Fitting an antibody to a bacterial BON domain-containing protein

An arginine projects from a helix of the target, a bacterial BON domain-containing protein, and meets both chains of an antibody Fv. Other basic residues surround it, and a loop follows the helix. What does such a surface ask of a binder?

Target sequence: MAADVEVRRMVLREIGKRHIDTSRLDVQVFHGVVYLRGTVSGMRGHDVDLKAEMEIIRRVLRQRPGVRDVVIDLIFR

Starting design: VH: QVQLVESGGGVVQPGRSLRLSCAASGFTFRYFGMHWVRQAPGKGLEWVAVINSNDGSTYSVDSVKGRFTISRDNSKNTLFLQMNSLRAEDTAVYYCAKDMLYYQPFGGMDVWGQGTTVTVSS VL: QSVLTQPPSVSAAPGQKVTISCSGSSSDVDEDYISWYQQLPGTAPKLLIYDNTDRASGIPDRFSGSKSGTSTTLGITGLQTGDEADYYCGTDDLSKDYYVFGGGTKLTVL

Folding the sequences together gives this model.
Amino acid sequence: MAADVEVRRMVLREIGKRHIDTSRLDVQVFHGVVYLRGTVSGMRGHDVDLKAEMEIIRRVLRQRPGVRDVVIDLIFR
Amino acid sequence: QVQLVESGGGVVQPGRSLRLSCAASGFTFRYFGMHWVRQAPGKGLEWVAVINSNDGSTYSVDSVKGRFTISRDNSKNTLFLQMNSLRAEDTAVYYCAKDMLYYQPFGGMDVWGQGTTVTVSS
Amino acid sequence: QSVLTQPPSVSAAPGQKVTISCSGSSSDVDEDYISWYQQLPGTAPKLLIYDNTDRASGIPDRFSGSKSGTSTTLGITGLQTGDEADYYCGTDDLSKDYYVFGGGTKLTVL
């Protein structure tokens, strides 16, 4: 069972590969549940459907060791 | 294109200071963590320090803590390394490198400068 | 002591395949996120592979990364004389405080 610290590091790494401005994203992990809160927005020069991209991210994260669930509570700007 | 250019290297005596600069262009500087990596003559790569993009936090290898300070000026797209109390073992080529991850460090260093040489000798 | 162990040298003939291993010697080393760097003589390092297996932009598919157990491997097929270089693996430690490189592997193309 991966520690929540290790899960959080994995989550931040997966998100950091995406062309999404996550400067105001908050990531917390508690007992294997990933909470994605705050705001995500687009980056200049990248036409990304933010809601679709975050849903892909949620699916990828749920398949990873130590992740029981992913809760998305985000504002998309 | 994406480019990093280091400057500020030179020959100095032990105990002296140098300030290295790294000018960045071709990408949005504030999104990425930035690293300094050094390589002593005939030796391998040694990671020195990182400054994170989002909160400006810094980390450095134990051998340079208290002597080297990494900093950045996002308005000028410039990374710095202030090196104080230099020792002979600090002699190396110093590379500036960009982290590949948005807002997170340690994804891998996908763009490197060509390096600037620091020689510490009496 | 190095926390990432690489063989000091490997060699093979042009056209052949070579592999270079990288393994952690400490539980704090992040073996799930190994990167590989190529350093041609007299030049800066260049990222080849990240996250154990993913090629960086512009890197040809004859460079590959794989993981088996606790060991990560860089594979190079169709060796060319221009591949003669030093190769480094690198990763963060699990505390996110430091980045570490392996000791490097000198590839000689004979």

All structures and binding effects here come from computation, not experiment. Numbering runs sequentially along each chain, not by an antibody scheme. Antibody residues are marked VH or VL, and unmarked residues, such as that arginine, Arg13, are the target's. Each trial is compared with the working design, the best so far.

What does VH Leu101→Tyr do to the starting design? Predicted binding is much weaker. Both side chains lie against Arg13, Gly16 and Lys17 on the helix, but with tyrosine, Arg13 leaves its salt bridge with VL Asp51 for VL Asp30 and VL Asp92. The bulkier ring may push the arginine out of a better arrangement.

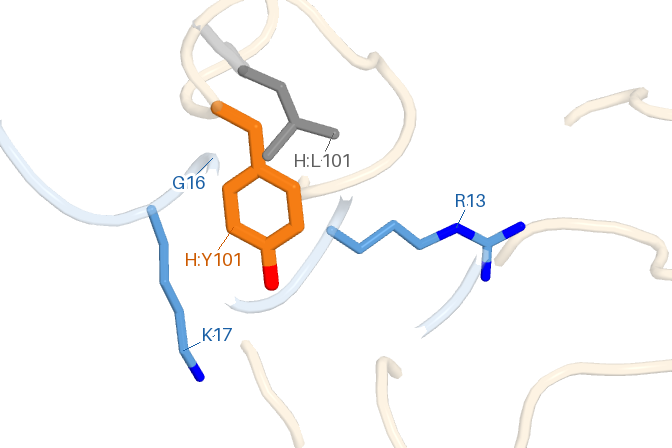
VH Leu101→Tyr beside Arg13, Gly16 and Lys17, with the old side chain gray, the new one orange and target residues blue. In every panel, a dashed line is a polar contact in that particular model; some don't hold up in repeat predictions, and the text doesn't count them.

How about VH Tyr102→Asn / VL Tyr33→Asn? The pair is predicted to destabilize the complex greatly. VH Tyr102 ordinarily rests against Gly16, Arg18, His19 and Met43, while VL Tyr33 covers Arg13 and hydrogen-bonds to Arg64. The variant cannot be placed reliably, so we can only infer that small amides replace these broad rings poorly.

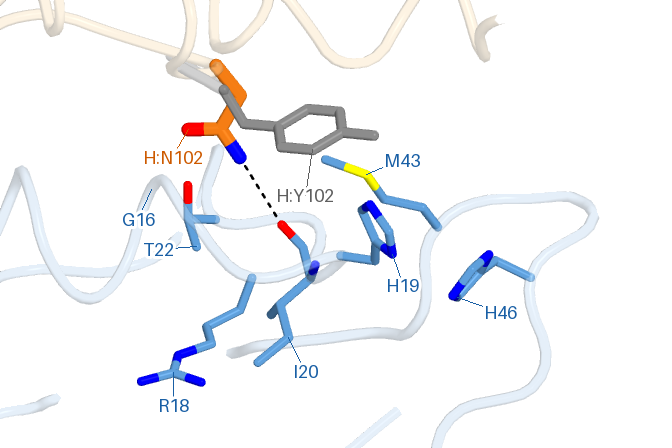
VH Tyr102→Asn with Gly16, Arg18, His19 and Met43.

What follows from VH Tyr102→Leu / VL Asp51→Ile? Predicted binding is far weaker, and the modelled arrangement is uncertain. Isoleucine cannot supply the salt bridges that VL Asp51 makes with Arg13 and Lys17. That is a plausible cost, though inseparable here from the loss of the tyrosine.

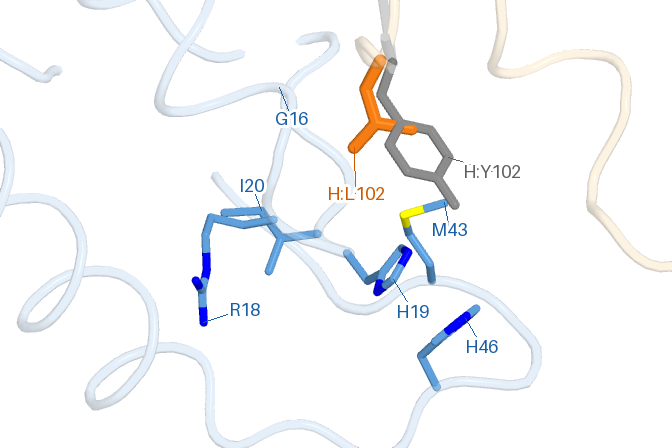
VH Tyr102→Leu near Gly16, His19, Met43 and His46.

Does VH Phe106→Gln matter? It is predicted to weaken binding. This position hydrogen-bonds to Arg13 through its backbone, and glutamine keeps that bond, so the contacts leave the loss unexplained.

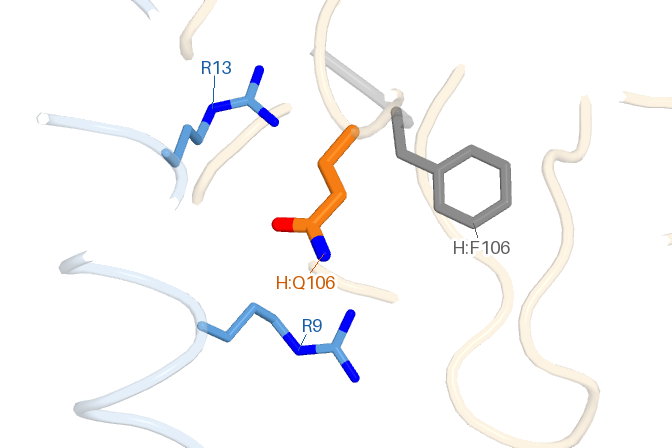
VH Phe106→Gln with Arg9 and Arg13.

What happens when VH Tyr103→Phe removes a hydroxyl? Predicted binding is stronger, and this becomes the working design. The hydrogen bond to Asp21 and the contact with Thr22 go, but the ring stays against Asp21 and Ser23. Elsewhere, VH Tyr31 gains a hydrogen bond to the Arg44 backbone, as VL Thr91 and the VL Glu31 backbone do to Arg9. Perhaps the hydroxyl's bond does not repay the cost of shedding its water.

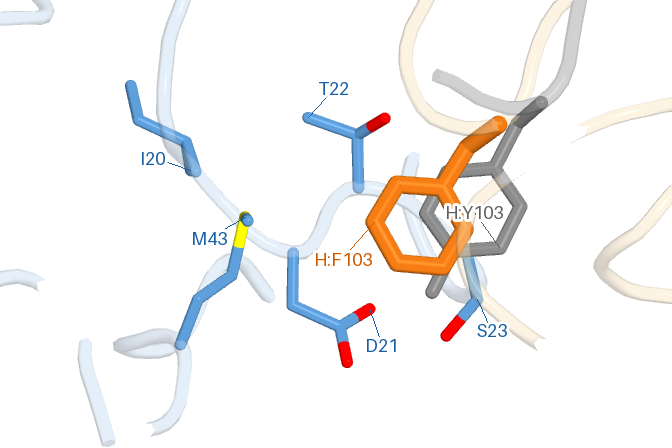
VH Tyr103→Phe beside Asp21, Thr22 and Ser23.

And when VL Asp92→Glu lengthens an acid by one carbon? The substitution is predicted to destabilize the complex. Aspartate forms a salt bridge with Arg9, whereas glutamate finds no lasting partner on the target, and the newly gained hydrogen bonds to Arg9 disappear. Reach seems to matter as well as charge.

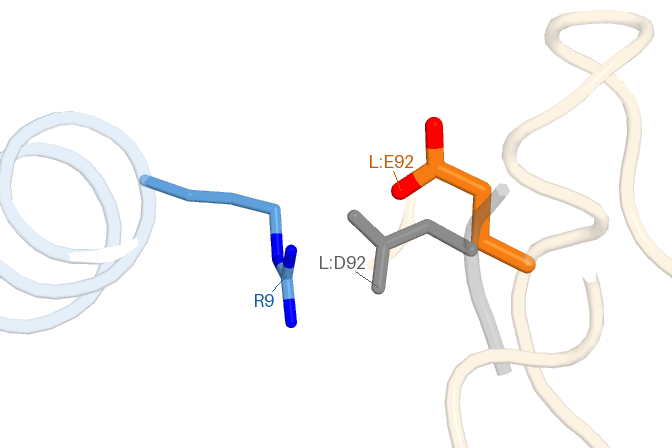
VL Asp92→Glu with Arg9.

How does VH Asn54→Lys / VH Gln104→Thr fare? It is predicted to strengthen binding, and both substitutions join the working design. Lysine keeps the contact with Ser23 and reaches the backbone of Thr22 and Leu25, whose carbonyl oxygens suit its amino group. Threonine touches Leu12, as glutamine does. VH Phe103 gains contact with Thr22 and VH Tyr102 with Arg18, while the added hydrogen bonds to Arg9 and Arg44 lapse. Lysine's reach is an attractive explanation, but neither substitution is tested alone.

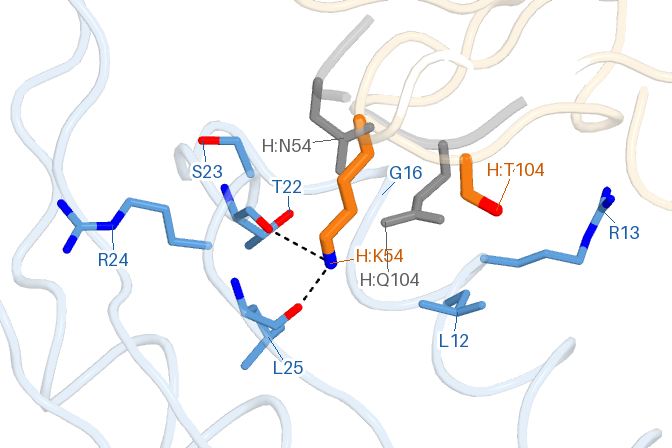
VH Asn54→Lys / VH Gln104→Thr with Leu12, Thr22, Ser23 and Leu25.

What would you expect of VH Leu101→Lys / VH Phe106→Tyr? Predicted binding is much weaker. No trustworthy structure emerges, but lysine would bring a positive charge to where leucine lies against Arg13 and Lys17. Repulsion is a reasonable guess, although the new tyrosine may contribute.

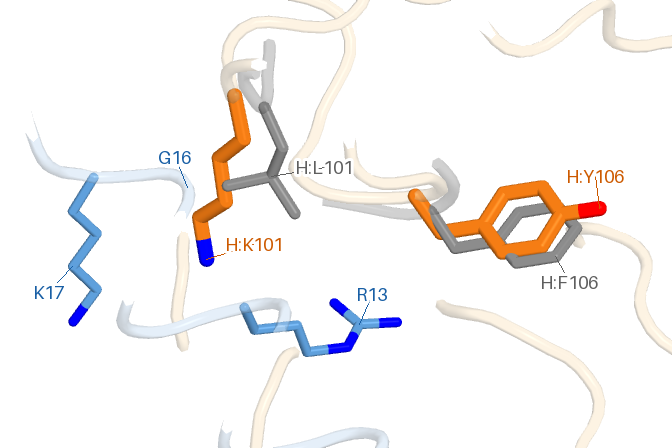
VH Leu101→Lys / VH Phe106→Tyr with Arg13, Gly16 and Lys17.

Where does VH Phe103→Arg / VL Leu94→Tyr lead? It is predicted to destabilize the complex severely. The new arginine touches Leu12 and hydrogen-bonds to the backbone of Thr22 and Leu25, but sits near the like charge of Arg8. Meanwhile VH Lys54 loses its bond to Leu25, and VH Arg30 its salt bridge with Asp21. The VL tyrosine, like leucine, leans on Arg9. Repulsion and competition for the same backbone may outweigh the gains, which include new bonds from VH Tyr102 to the loop.

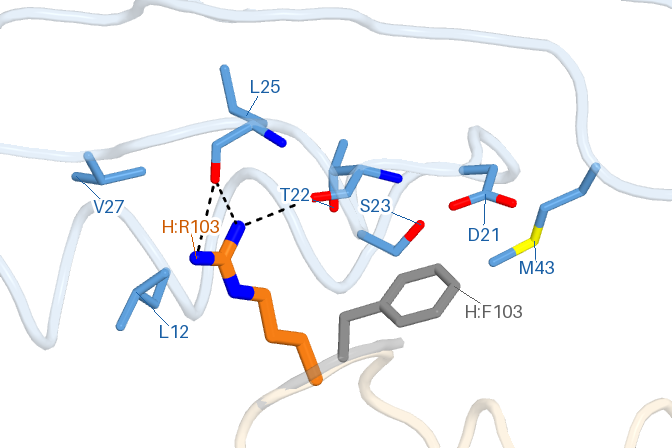
VH Phe103→Arg among Leu12, Asp21, Thr22 and Leu25.

What if the same positions take VH Phe103→Leu / VL Leu94→Val? This is predicted to weaken binding sharply. Leucine retains Thr22 and Ser23 but misses Asp21, and valine still touches Arg9. Smaller side chains may fill the space less well, though such modest contact changes hardly explain so large an effect.

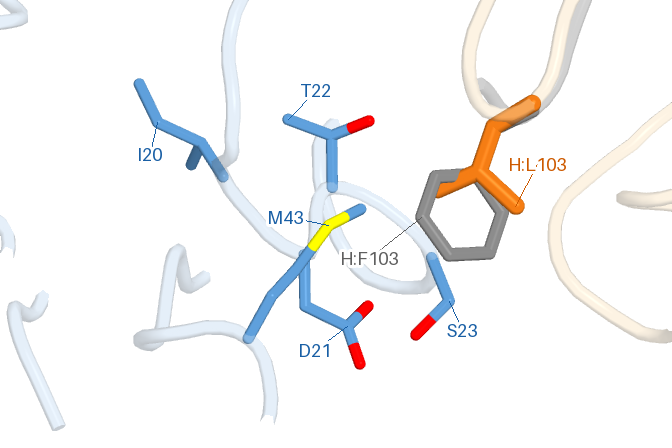
VH Phe103→Leu beside Asp21, Thr22 and Ser23.

How does VH Leu101→Tyr behave in the present working design? Once again, predicted binding is far weaker. The ring touches Gly16 and Lys17 but not Arg13, which again trades VL Asp51 for VL Asp30 and VL Asp92. The repetition supports the idea that tyrosine disturbs this arginine's seat.

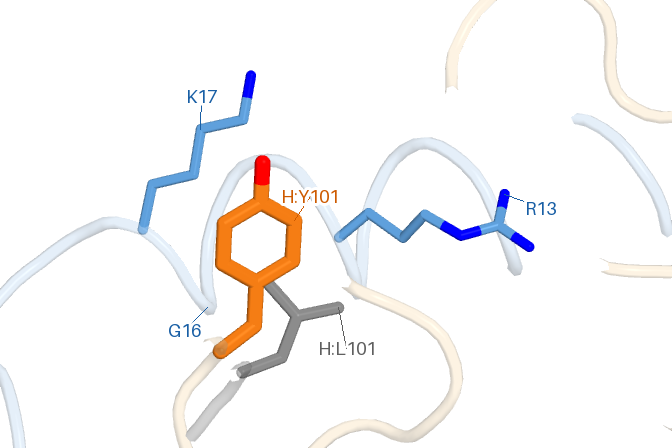
VH Leu101→Tyr with Arg13, Gly16 and Lys17.

What comes of exchanging one ring for another, with VH Phe103→His? The exchange is predicted to weaken binding. Histidine touches Thr22 and Ser23 and adds a hydrogen bond to the Thr22 backbone, yet Asp21 loses both its ring contact and its salt bridge with VH Arg30. As with tyrosine, a polar ring seems to suit this spot less well than a plain phenyl.

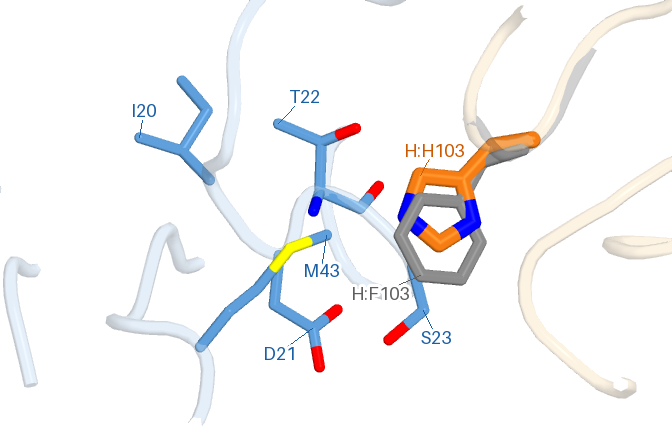
VH Phe103→His near Asp21, Thr22 and Ser23.

And the neighbouring pair VH Leu101→Tyr / VH Tyr102→Phe? Together they are predicted to destabilize the complex greatly. The new tyrosine keeps leucine's helix contacts. Phenylalanine preserves the backbone bond to Gly16 and touches His19, Met43 and His46, but gives up the hydrogen bond to His19 and the packing against Gly16 and Arg18. Since VH Leu101→Tyr is so costly alone, we cannot tell what the missing hydroxyl is worth.

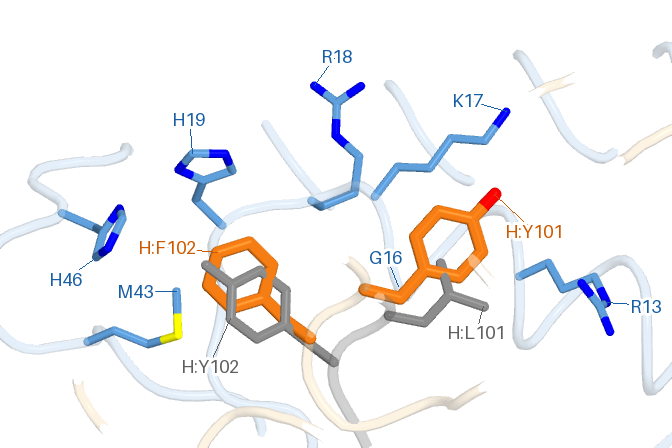
VH Leu101→Tyr / VH Tyr102→Phe with Arg13, Gly16, His19 and Met43.

What does VH Tyr102→Thr do by itself? Predicted binding is weaker. Threonine keeps the backbone bond to Gly16, also bonds to that backbone through its hydroxyl, and still touches Met43. It no longer reaches Arg18 or His19, which suggests that the large ring's coverage is worth more than the new bond.

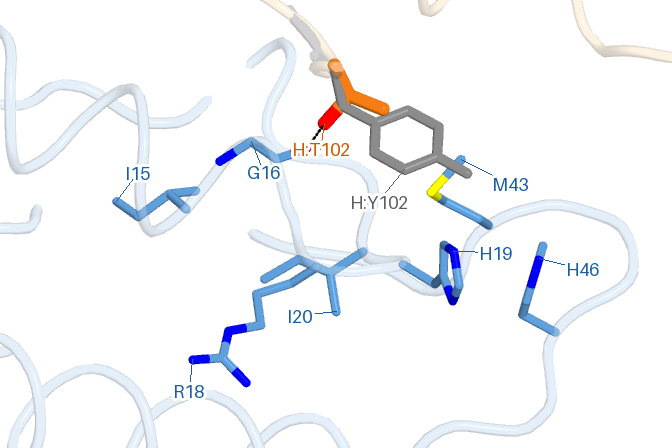
VH Tyr102→Thr with Gly16, Arg18, His19 and Met43.

How does the target receive VH Phe103→Lys / VL Tyr33→Lys? The pair is predicted to weaken binding greatly, and where the variant would sit is unclear. Rings that lie against the Asp21 loop and Arg13 become flexible cations facing an already basic site. Lost packing and repulsion may both contribute.

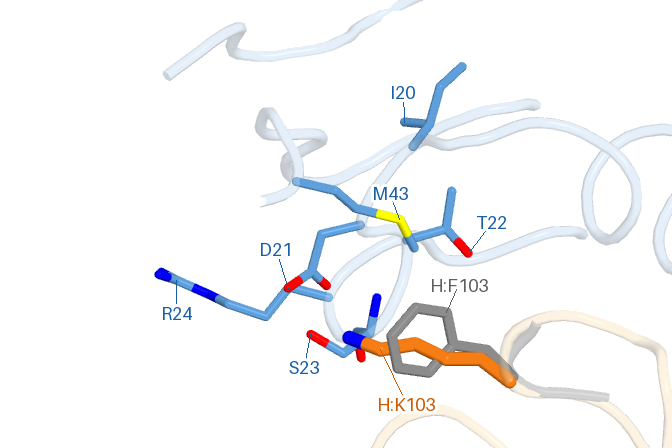
VH Phe103→Lys, overlaid on the earlier design's pose, with Asp21, Thr22, Ser23 and Arg24.

The best of the series carries VH Asn54→Lys / VH Tyr103→Phe / VH Gln104→Thr. Its predicted binding is much stronger than the starting design's, and its interface is modelled with confidence.

Final design: VH: QVQLVESGGGVVQPGRSLRLSCAASGFTFRYFGMHWVRQAPGKGLEWVAVINSKDGSTYSVDSVKGRFTISRDNSKNTLFLQMNSLRAEDTAVYYCAKDMLYFTPFGGMDVWGQGTTVTVSS VL: QSVLTQPPSVSAAPGQKVTISCSGSSSDVDEDYISWYQQLPGTAPKLLIYDNTDRASGIPDRFSGSKSGTSTTLGITGLQTGDEADYYCGTDDLSKDYYVFGGGTKLTVL

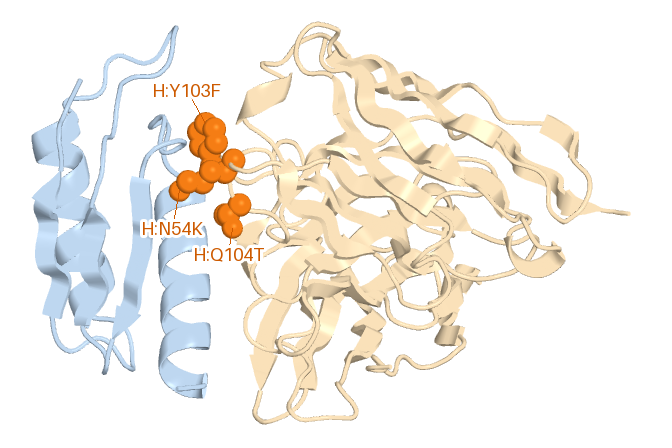
The final complex, with the target pale blue, the antibody pale orange and side chains that differ from the start as orange spheres.

So what does this target want? The predictions favor a third VH binding loop that fits the helix and the loop beyond it: leucine at VH 101 against Arg13 and Lys17, tyrosine at VH 102 spanning Gly16, His19 and Met43, and a nonpolar aromatic ring at VH 103 along Asp21 to Ser23. They prefer phenylalanine to glutamine at VH 106. As a pair, they also favor lysine at VH 54, reaching the target's backbone, and threonine at VH 104, beside Leu12.

On VL, the favored design meets positive charge with short acids, VL Asp51 for Arg13 and Lys17 and VL Asp92 for Arg9, while VL Tyr33 and VL Leu94 lie against those arginines. Of these, only VL Asp92 is tested alone. The predictions argue against tyrosine at VH 101, a longer acid at VL 92 and, from paired substitutions only, positive charge at VH 101, VH 103 or VL 33. They also discourage trading a well-fitted ring for an extra hydrogen bond.